# Nanobody replacements against a tetratricopeptide repeat protein

The target is a tetratricopeptide repeat protein from Alteromonadales.

Target sequence: MNQPPHYEKVLDLALEIVNAEDKTLEWQAYNQLNLICKTHENSDLDHPFQWETLGDYTRDPEKALPIYFKALNLASLKGFTDYIASINLAISEQYKELSNFDKAWEYANLAQESAVKLSNLSLKQEISEMLIELSKST

Starting nanobody, numbered sequentially: QVQLQESGGGLVQAGGSLRLSCAASGSDVRPAFVTWYRQAPGKQREWVATMNSRGRIYYASSVEGRFTLSRDNAKNTVYLQMNSLKPEDTAVYYCNLHTSFGSYWGQGTQVTVSS

The two are predicted to dock like this:
């Protein structure tokens, strides 16, 4: 059982970002999260969890996509199907925000393929709802 | 205007179970970052569990394996199923919903676990 190497610190930082009262506090927590990702990149402590979390709080879709692709590559190399599904859905969301509906559709389907054997019904529901929404947009 | 209504707290014996609910109106909880916190008397607020907008769930190590977070998008409601309760789980439990419109808190629901 592999808990991500910085599990509690990464979640503490995510919660600091979510609960920040102003943008200075938000940016400070975001920068610490970014530092964890960069410091441990390509080491034994590298993990899709911290990269996905960093992407979740990166507001510009064009900046978030490279971060999610880093997370996806790590999740694929380690065979972490739950991360593969979640990250592909996140990528789909970014392409939808950019009005690239062909790519959004592609990554939503990749998320569905990865989620087939997962027991996380909430994630499966979100993937299905994304696919439905995208079918109406195109 | 988002309104959160927490419910399901109460008094229970150790080893028992409770299900907390956080019902939202005025916002779709599905796109939101949903978090449960708890606060025991004289202690700082403690993170318990988080569900992101994609349904990924994260638990504090103190509750992992005993607590289950889930959501019902049709009812705009998030649930925290608490099993194998211990006296140290005694606290006021708060639901936090983060949306593009802001961060919203419920008033809290008391959970008391007797030995």
């Amino acid at each position: 059982m592999n808990q991500p190497p910085h599990y509690e610190k990464v979640l503490d930082l995510a919660l600091e970002i979510v609960n920040a009262e102003d943008k200075t506090l938000e940016w400070q927590a975001y920068n610490q999260l970014n530092l964890i990702c960069k410091t441990h990149e390509n080491s034994d402590l590298d993990h899709p969890f911290q990269w996905e979390t960093l992407g979740d709080y990166t507001r510009d879709p064009e900046k978030a996509l490279p971060i999610y692709f880093k997370a996806l590559n790590l999740a694929s190399l380690k065979g972490f199907t739950d991360y593969i599904a979640s990250i592909n859905l996140a990528i789909s969301e970014q392409y939808k925000e950019l009005s690239n509906f062909d790519k959004a559709w592609e990554y939503a389907n990749l998320a569905q393929e990865s989620a087939v054997k997962l027991s996380n019904l909430s994630l499966k529901q979100e993937i299905s709802e994304m696919l439905i929404e995208l079918s109406k947009s195109t | 205007q988002v309104q959160l209504q927490e419910s399901g707290g109460g008094l229970v014996q150790a080893g028992g179970s409770l299900r907390l609910s956080c019902a939202a109106s005025g916002s779709d909880v599905r796109p939101a970052f949903v978090t449960w916190y708890r606060q025991a008397p004289g202690k700082q607020r403690e993170w318990v569990a988080t569900m992101n907008s994609r349904g990924r769930i994260y638990y504090a190590s103190s509750v992992e394996g005993r607590f289950t977070l889930s959501r019902d998008n049709a009812k705009n409601t998030v649930y925290l199923q608490m099993n194998s309760l211990k006296p140290e789980d005694t606290a006021v439990y708060y639901c936090n919903l983060h949306t593009s419109f802001g961060s919203y808190w419920g008033q809290g629901t008391q959970v008391t676990v007797s030995s």

All structures and binding outcomes here are computed predictions, untested by experiment.

## Round 1: G55M+N96D+H98S

In the starting binder, the Gly55 backbone hydrogen-bonds to target Asn120, Asn96 grazes target Asn19, and His98 rests against target Val18 and hydrogen-bonds to its backbone. With the replacements, computed binding goes down sharply, and the start remains the incumbent. No reliable pose emerges. Position 55 may need glycine's small size or flexibility, though no replacement is tested alone.

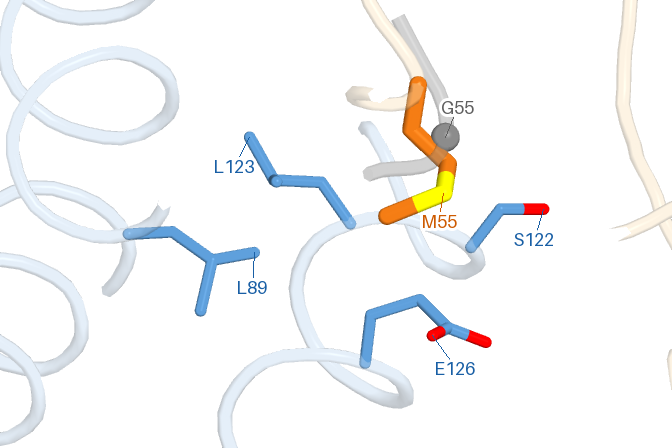
G55M near target Ser122, Leu123 and Glu126, with the old side chain gray, the new one orange and target residues blue. In every panel, a dashed line is a polar contact in that particular model; the description keeps to bonds found in a majority of the models.

## Round 2: R30T+F33L+R56I

Binder Arg30 and Arg56 form salt bridges with target Glu129 and Asp82, respectively, while binder Phe33 lies against target Val18 and Tyr57. The predicted effect is negative. The variant cannot be placed confidently, perhaps because removing two positive charges reduces attraction to an acidic surface.

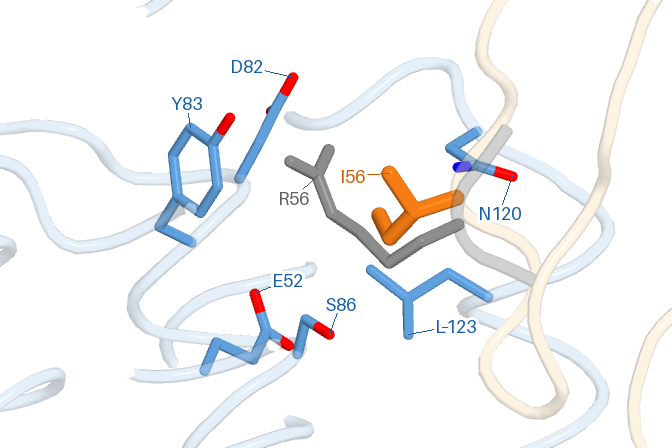
R56I beside target Glu52, Asp82 and Tyr83.

## Round 3: R30S+R56Y+S103A

The same salt-bridging arginines change, together with binder Ser103, which brushes target Asn19. The modelled interaction gets much weaker. Its geometry is uncertain, and lost charge pairing is again a plausible cause.

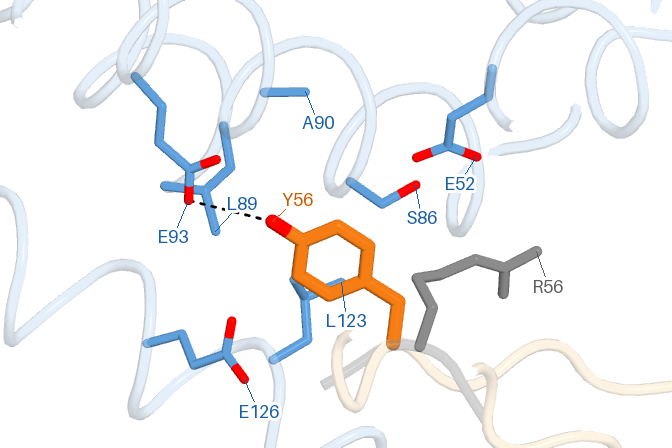
R56Y with target Glu52, Ser86 and Leu89.

## Round 4: R30V+F33I+M51Q

Branched side chains replace binder Arg30, next to target Glu126 and Glu129, and Phe33, on target Val18 and Tyr57. Binder Met51, grazing target Ser122, becomes glutamine. The set is expected to hurt considerably. No dependable pose results even with binder Arg56 intact, which casts suspicion on the loss of Arg30.

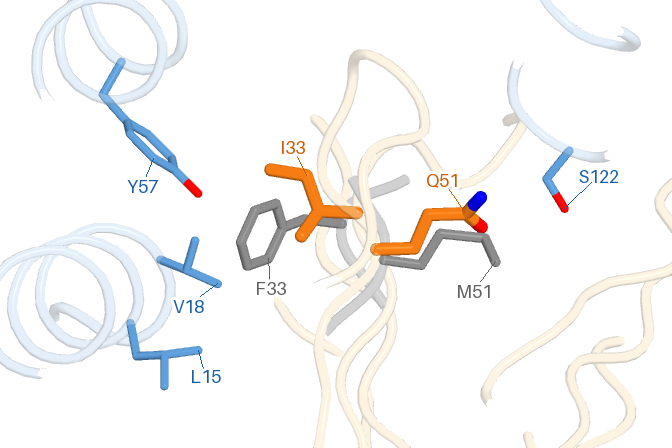
F33I+M51Q overlaid on the earlier design's pose, with target Val18, Tyr57 and Ser122.

## Round 5: R30N+R56N+Y59Q

Amides replace both salt-bridging binder arginines and Tyr59, whose backbone hydrogen-bonds to target Tyr7. Computed binding goes down, leaving the start as the incumbent. New contacts cannot be assigned, but neutral polar groups apparently do not make up for the lost charge.

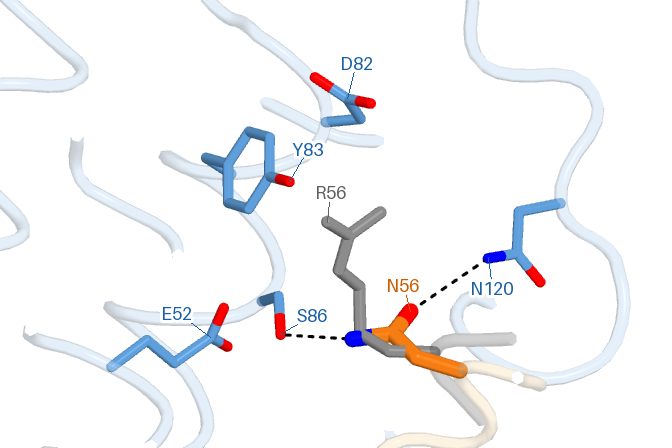
R56N near target Asp82, Tyr83 and Ser86.

## Round 6: Y58I+H98V+S100L

Binder Tyr58 sits against target Tyr7, Leu11 and Phe49. Binder His98 engages target Val18, and Ser100 has no stable partner. The predicted effect is positive, and this variant becomes the incumbent.

Ile58 keeps target Tyr7 and Phe49, Val98 meets target Leu15 and Val18, and Leu100 stays unengaged. Elsewhere, binder Arg30 adds a salt bridge to target Glu126, while binder Arg56 loses its polar bonds to target Asp82 and Tyr83. Compact nonpolar side chains probably suit the two hydrophobic patches, although the credit cannot be divided.

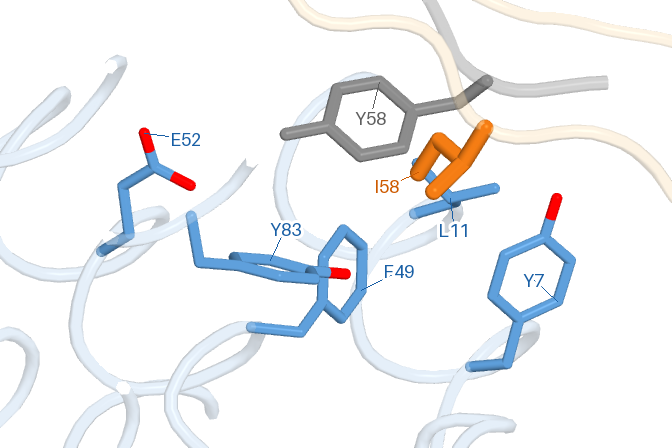
Y58I among target Tyr7, Leu11 and Phe49.

## Round 7: N52D+I58L+S103E

Binder Asn52 lightly touches target Glu52, Asp56 and Ser86; binder Ile58 contacts target Tyr7 and Phe49; and Ser103 brushes target Asn19. The variant is expected to be a much weaker binder. It has no trustworthy pose, possibly because the new Asp52 is repelled by the neighboring target acids.

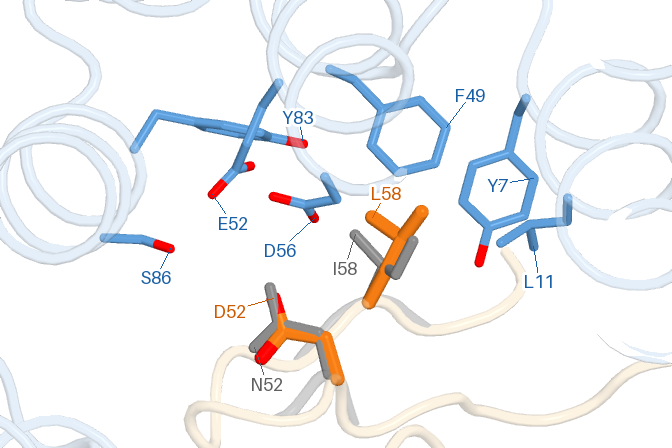
I58L+N52D overlaid on the earlier design's pose, with target Phe49, Glu52 and Asp56.

## Round 8: I57F+I58M+S103F

Phenylalanines replace binder Ile57 and Ser103, which skim target Asn120 and Asn19, respectively. Methionine replaces Ile58 beside target Tyr7 and Phe49. Computed binding drops steeply. No clear pose is available to explain this, though bulky rings may fit poorly beside those polar residues.

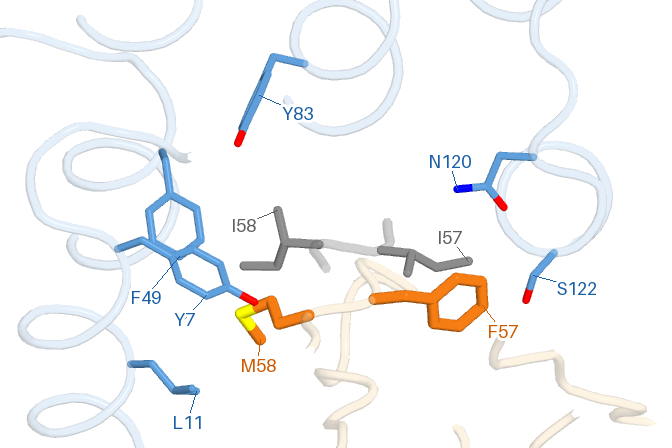
I58M+I57F with target Tyr7, Phe49 and Asn120.

## Round 9: G55D+R56N+I58N

In the incumbent, Gly55 bonds to target Asn120, Arg56 pairs with target Glu52, and Ile58 lies on target Tyr7 and Phe49. The predicted effect is strongly negative. Placement is unreliable; making this loop more negative while removing its glycine likely suits the acidic site poorly.

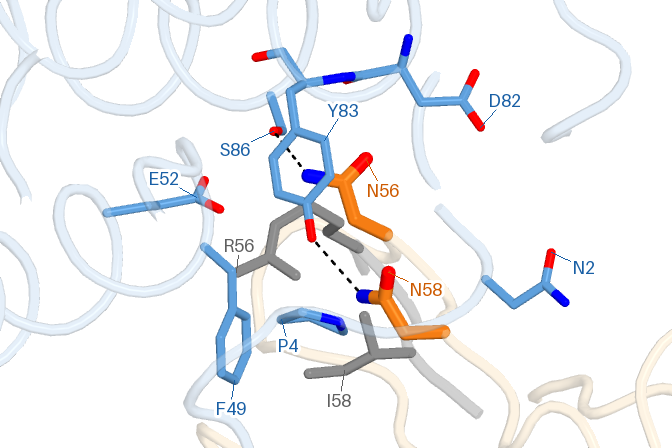
R56N+I58N near target Phe49, Glu52 and Asp82.

## Round 10: N52D+V98L+S103K

Binder Asn52 borders target Glu52 and Asp56, Val98 rests on target Leu15 and Val18, and Ser103 grazes target Asn19. The modelled interaction gets far weaker, with no settled pose. Round 7 puts the opposite charge at binder position 103 and fares similarly, making the shared N52D a suspect.

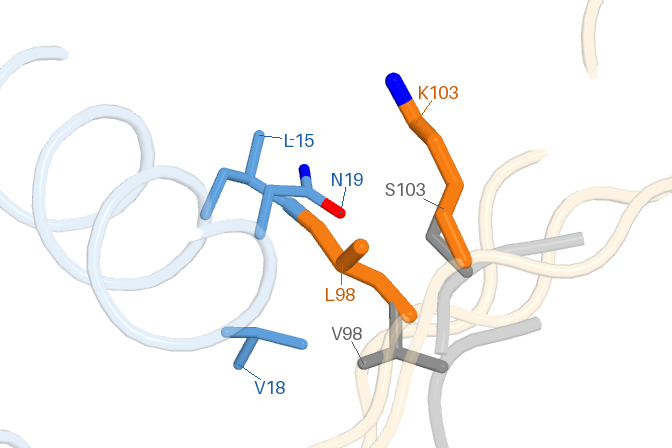
V98L+S103K beside target Leu15, Val18 and Asn19.

## Round 11: M51D+N52K+I58M

Binder Met51 leans on target Ser122, Asn52 lies near target Glu52 and Asp56, and Ile58 touches target Tyr7 and Phe49. These replacements are expected to hurt.

Lys52 gains a salt bridge to target Asp56 and a hydrogen bond to target Thr53, Met58 meets target Tyr7 and Leu11, and Asp51 has no lasting contact. The pose shifts, however, and binder Arg30 loses both its salt bridges, which may outweigh the local gains.

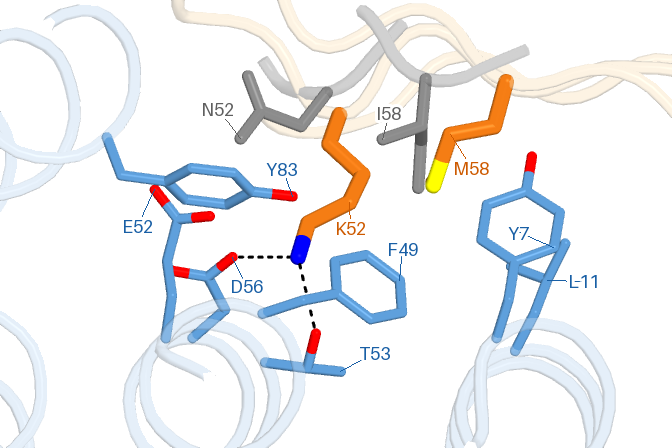
I58M+N52K with target Tyr7, Leu11, Thr53 and Asp56.

## Round 12: R54N+I57P+I58T

Binder Arg54 forms salt bridges with target Glu52, Asp56 and Glu93 and hydrogen-bonds to target Ser86. Binder Ile57 skims target Asn120, and Ile58 contacts target Tyr7 and Phe49. Computed binding falls sharply, without a credible pose. Short, neutral asparagine probably cannot maintain the arginine's network, and proline may distort the loop.

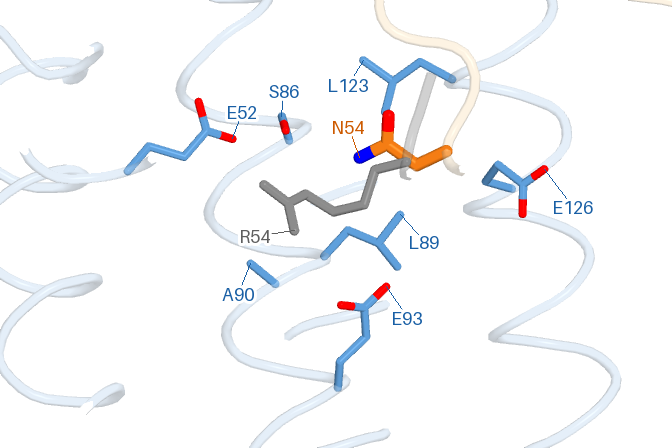
R54N overlaid on the earlier design's pose, with target Glu52, Ser86 and Glu93.

## Round 13: R30Q+R54V+S103N

This round replaces binder Arg54 in its acidic cluster, Arg30 at target Glu126 and Glu129, and Ser103 near target Asn19. A much weaker binder is expected. The pose is unresolved, consistent with losing charge partners for both acidic patches.

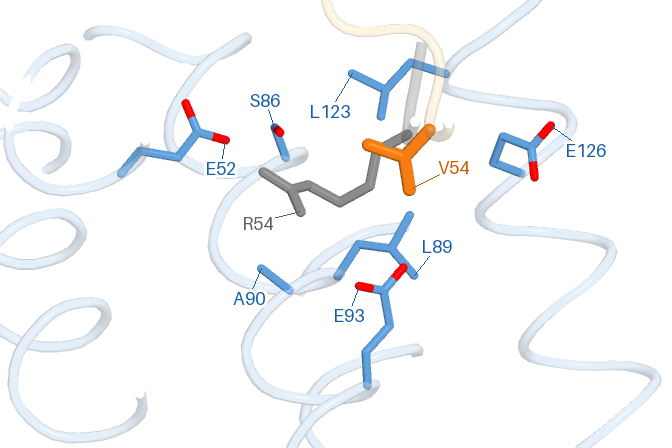
R54V overlaid on the earlier design's pose, with target Glu52, Leu89 and Glu93.

## Round 14: S53Y+G55E+I58K

Binder Ser53 just reaches target Glu126, Gly55 bonds to target Asn120, and Ile58 sits on target Tyr7 and Phe49. The modelled interaction weakens greatly, so the round 6 design stays the incumbent. Contacts are uncertain, but the resemblance to rounds 1 and 9 suggests that binder position 55 tolerates side chains poorly.

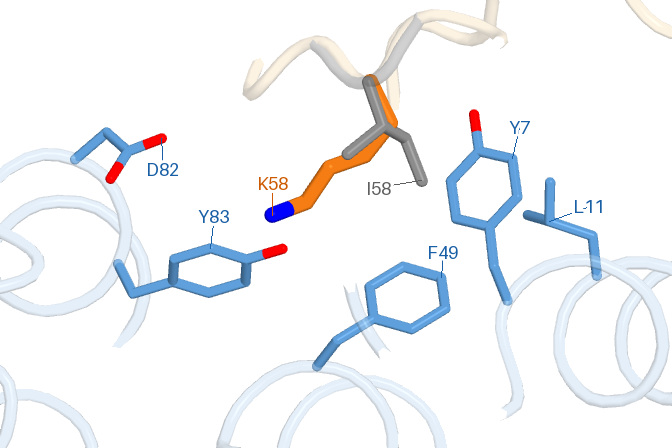
I58K overlaid on the earlier design's pose, with target Tyr7, Leu11 and Phe49.

## Round 15: R56L+I57T+I58M

Binder Arg56 pairs with target Glu52 and lies along target Phe49, Tyr83 and Ser86. Binder Ile57 grazes target Asn120, and Ile58 contacts target Tyr7 and Phe49. Computed binding goes up substantially, and all three replacements carry forward.

Leu56 fits against target Asp82, Tyr83 and Ser86, Met58 meets target Pro4 and Phe49, and Thr57 makes only glancing contacts. The binder's Ser103 backbone gains a hydrogen bond to target Asn19. Position 56 appears to need packing more than charge, so the losses in rounds 2, 3 and 5 may owe more to removing binder Arg30.

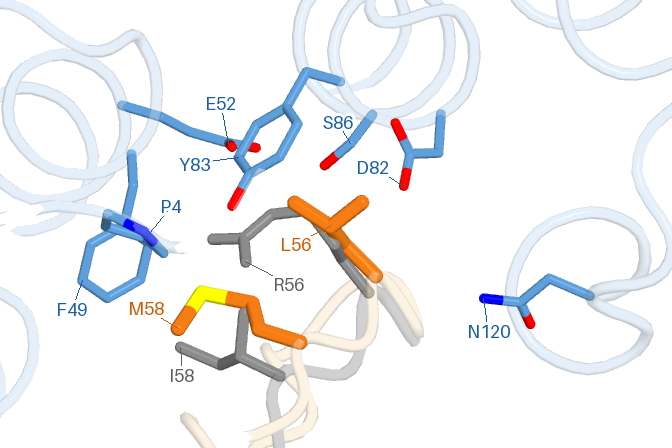
R56L+I58M among target Pro4, Phe49, Asp82 and Tyr83.

## Round 16: T50S+M58N+Y59D

Binder Thr50 and Tyr59 brush target Leu11 and Gln3, respectively, while Met58 rests on target Pro4 and Phe49. The predicted effect is roughly neutral, and the incumbent stands. Ser50 hydrogen-bonds to target Tyr7, Asn58 touches that tyrosine and hydrogen-bonds to target Tyr83, and Asp59 remains peripheral. The new polar bonds may offset the lost methionine packing.

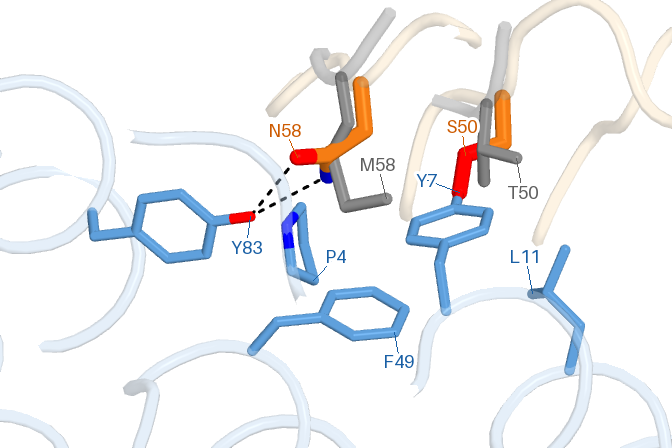
M58N+T50S with target Tyr7, Phe49 and Tyr83.

## Round 17: F33Q+M58I+F101A

Binder Phe33 contacts target Leu11, Ala14 and Tyr57; binder Met58 lies on target Pro4 and Phe49; and binder Phe101 lacks a steady partner. The modelled interaction gets stronger, giving a new incumbent.

Ile58 retains methionine's partners, Gln33 and Ala101 touch the target only faintly, and binder Arg30 adds packing against target Glu126. These contacts do not clearly explain the gain.

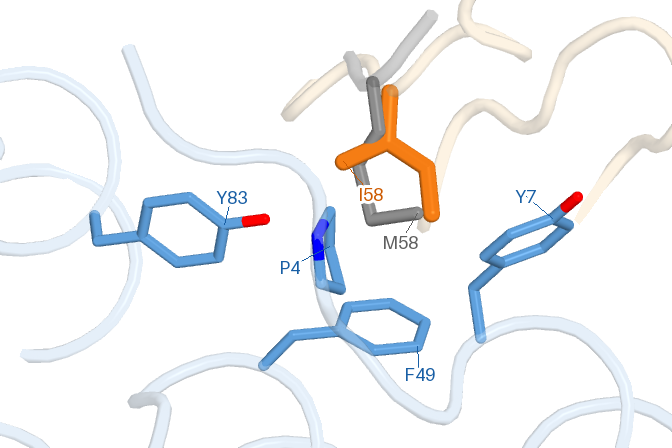
M58I beside target Pro4, Tyr7 and Phe49.

## Round 18: R30Q+N52L+R54K

Binder Arg30 pairs with target Glu126 and Glu129, Asn52 now hydrogen-bonds to target Glu52 and Ser86, and Arg54 occupies its acidic cluster. The replacements are expected to hurt badly and are not kept.

Gln30 disengages, and Leu52 trades hydrogen bonds for contact with target Phe49. Lys54 keeps the salt bridge to target Glu93 but loses the bonds to target Glu52, Asp56 and Ser86. Charge alone seems insufficient, since arginine's broad guanidinium group can reach more partners than lysine's amine.

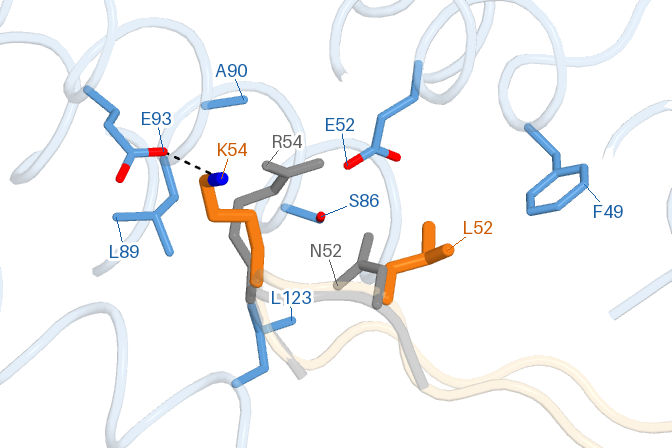
R54K+N52L with target Phe49, Glu52, Ser86 and Glu93.

## F33Q+R56L+I57T+Y58I+H98V+S100L+F101A

The best design is that of round 17, which builds on rounds 6 and 15. It has a confidently modelled interface and is expected to be a much stronger binder than the start.

Final sequence: QVQLQESGGGLVQAGGSLRLSCAASGSDVRPAQVTWYRQAPGKQREWVATMNSRGLTIYASSVEGRFTLSRDNAKNTVYLQMNSLKPEDTAVYYCNLVTLAGSYWGQGTQVTVSS

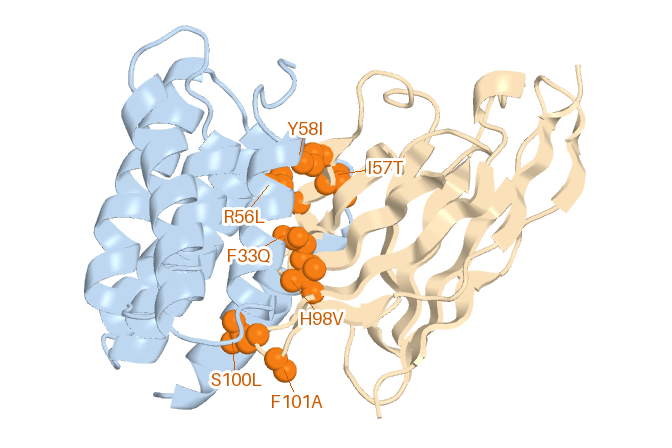
The whole final complex, with the target pale blue, the binder pale orange and side chains that differ from the start as orange spheres.

The predictions favor arginines facing the target's acidic patches: binder Arg54 at target Glu52, Asp56 and Glu93, and binder Arg30 at target Glu126 and Glu129, supported by framework Arg71 and Asn73. Around Arg54, they favor keeping the binder's neutral, hydrogen-bonding Asn52 and small Gly55.

Elsewhere they favor moderately sized nonpolar side chains: Leu56 against target Tyr83, Ile58 against target Pro4 and Phe49, and Val98 against target Val18, although position 58 also accommodates methionine or asparagine. Binder Trp47 covers target Tyr7 and Leu11, Met51 meets target Ser122, and Ser103 hydrogen-bonds to target Asn19.

They disfavor removing binder Arg30 or Arg54, placing an acid at position 52, or adding a side chain at position 55. Because every round combines replacements, these preferences for individual positions remain inferences.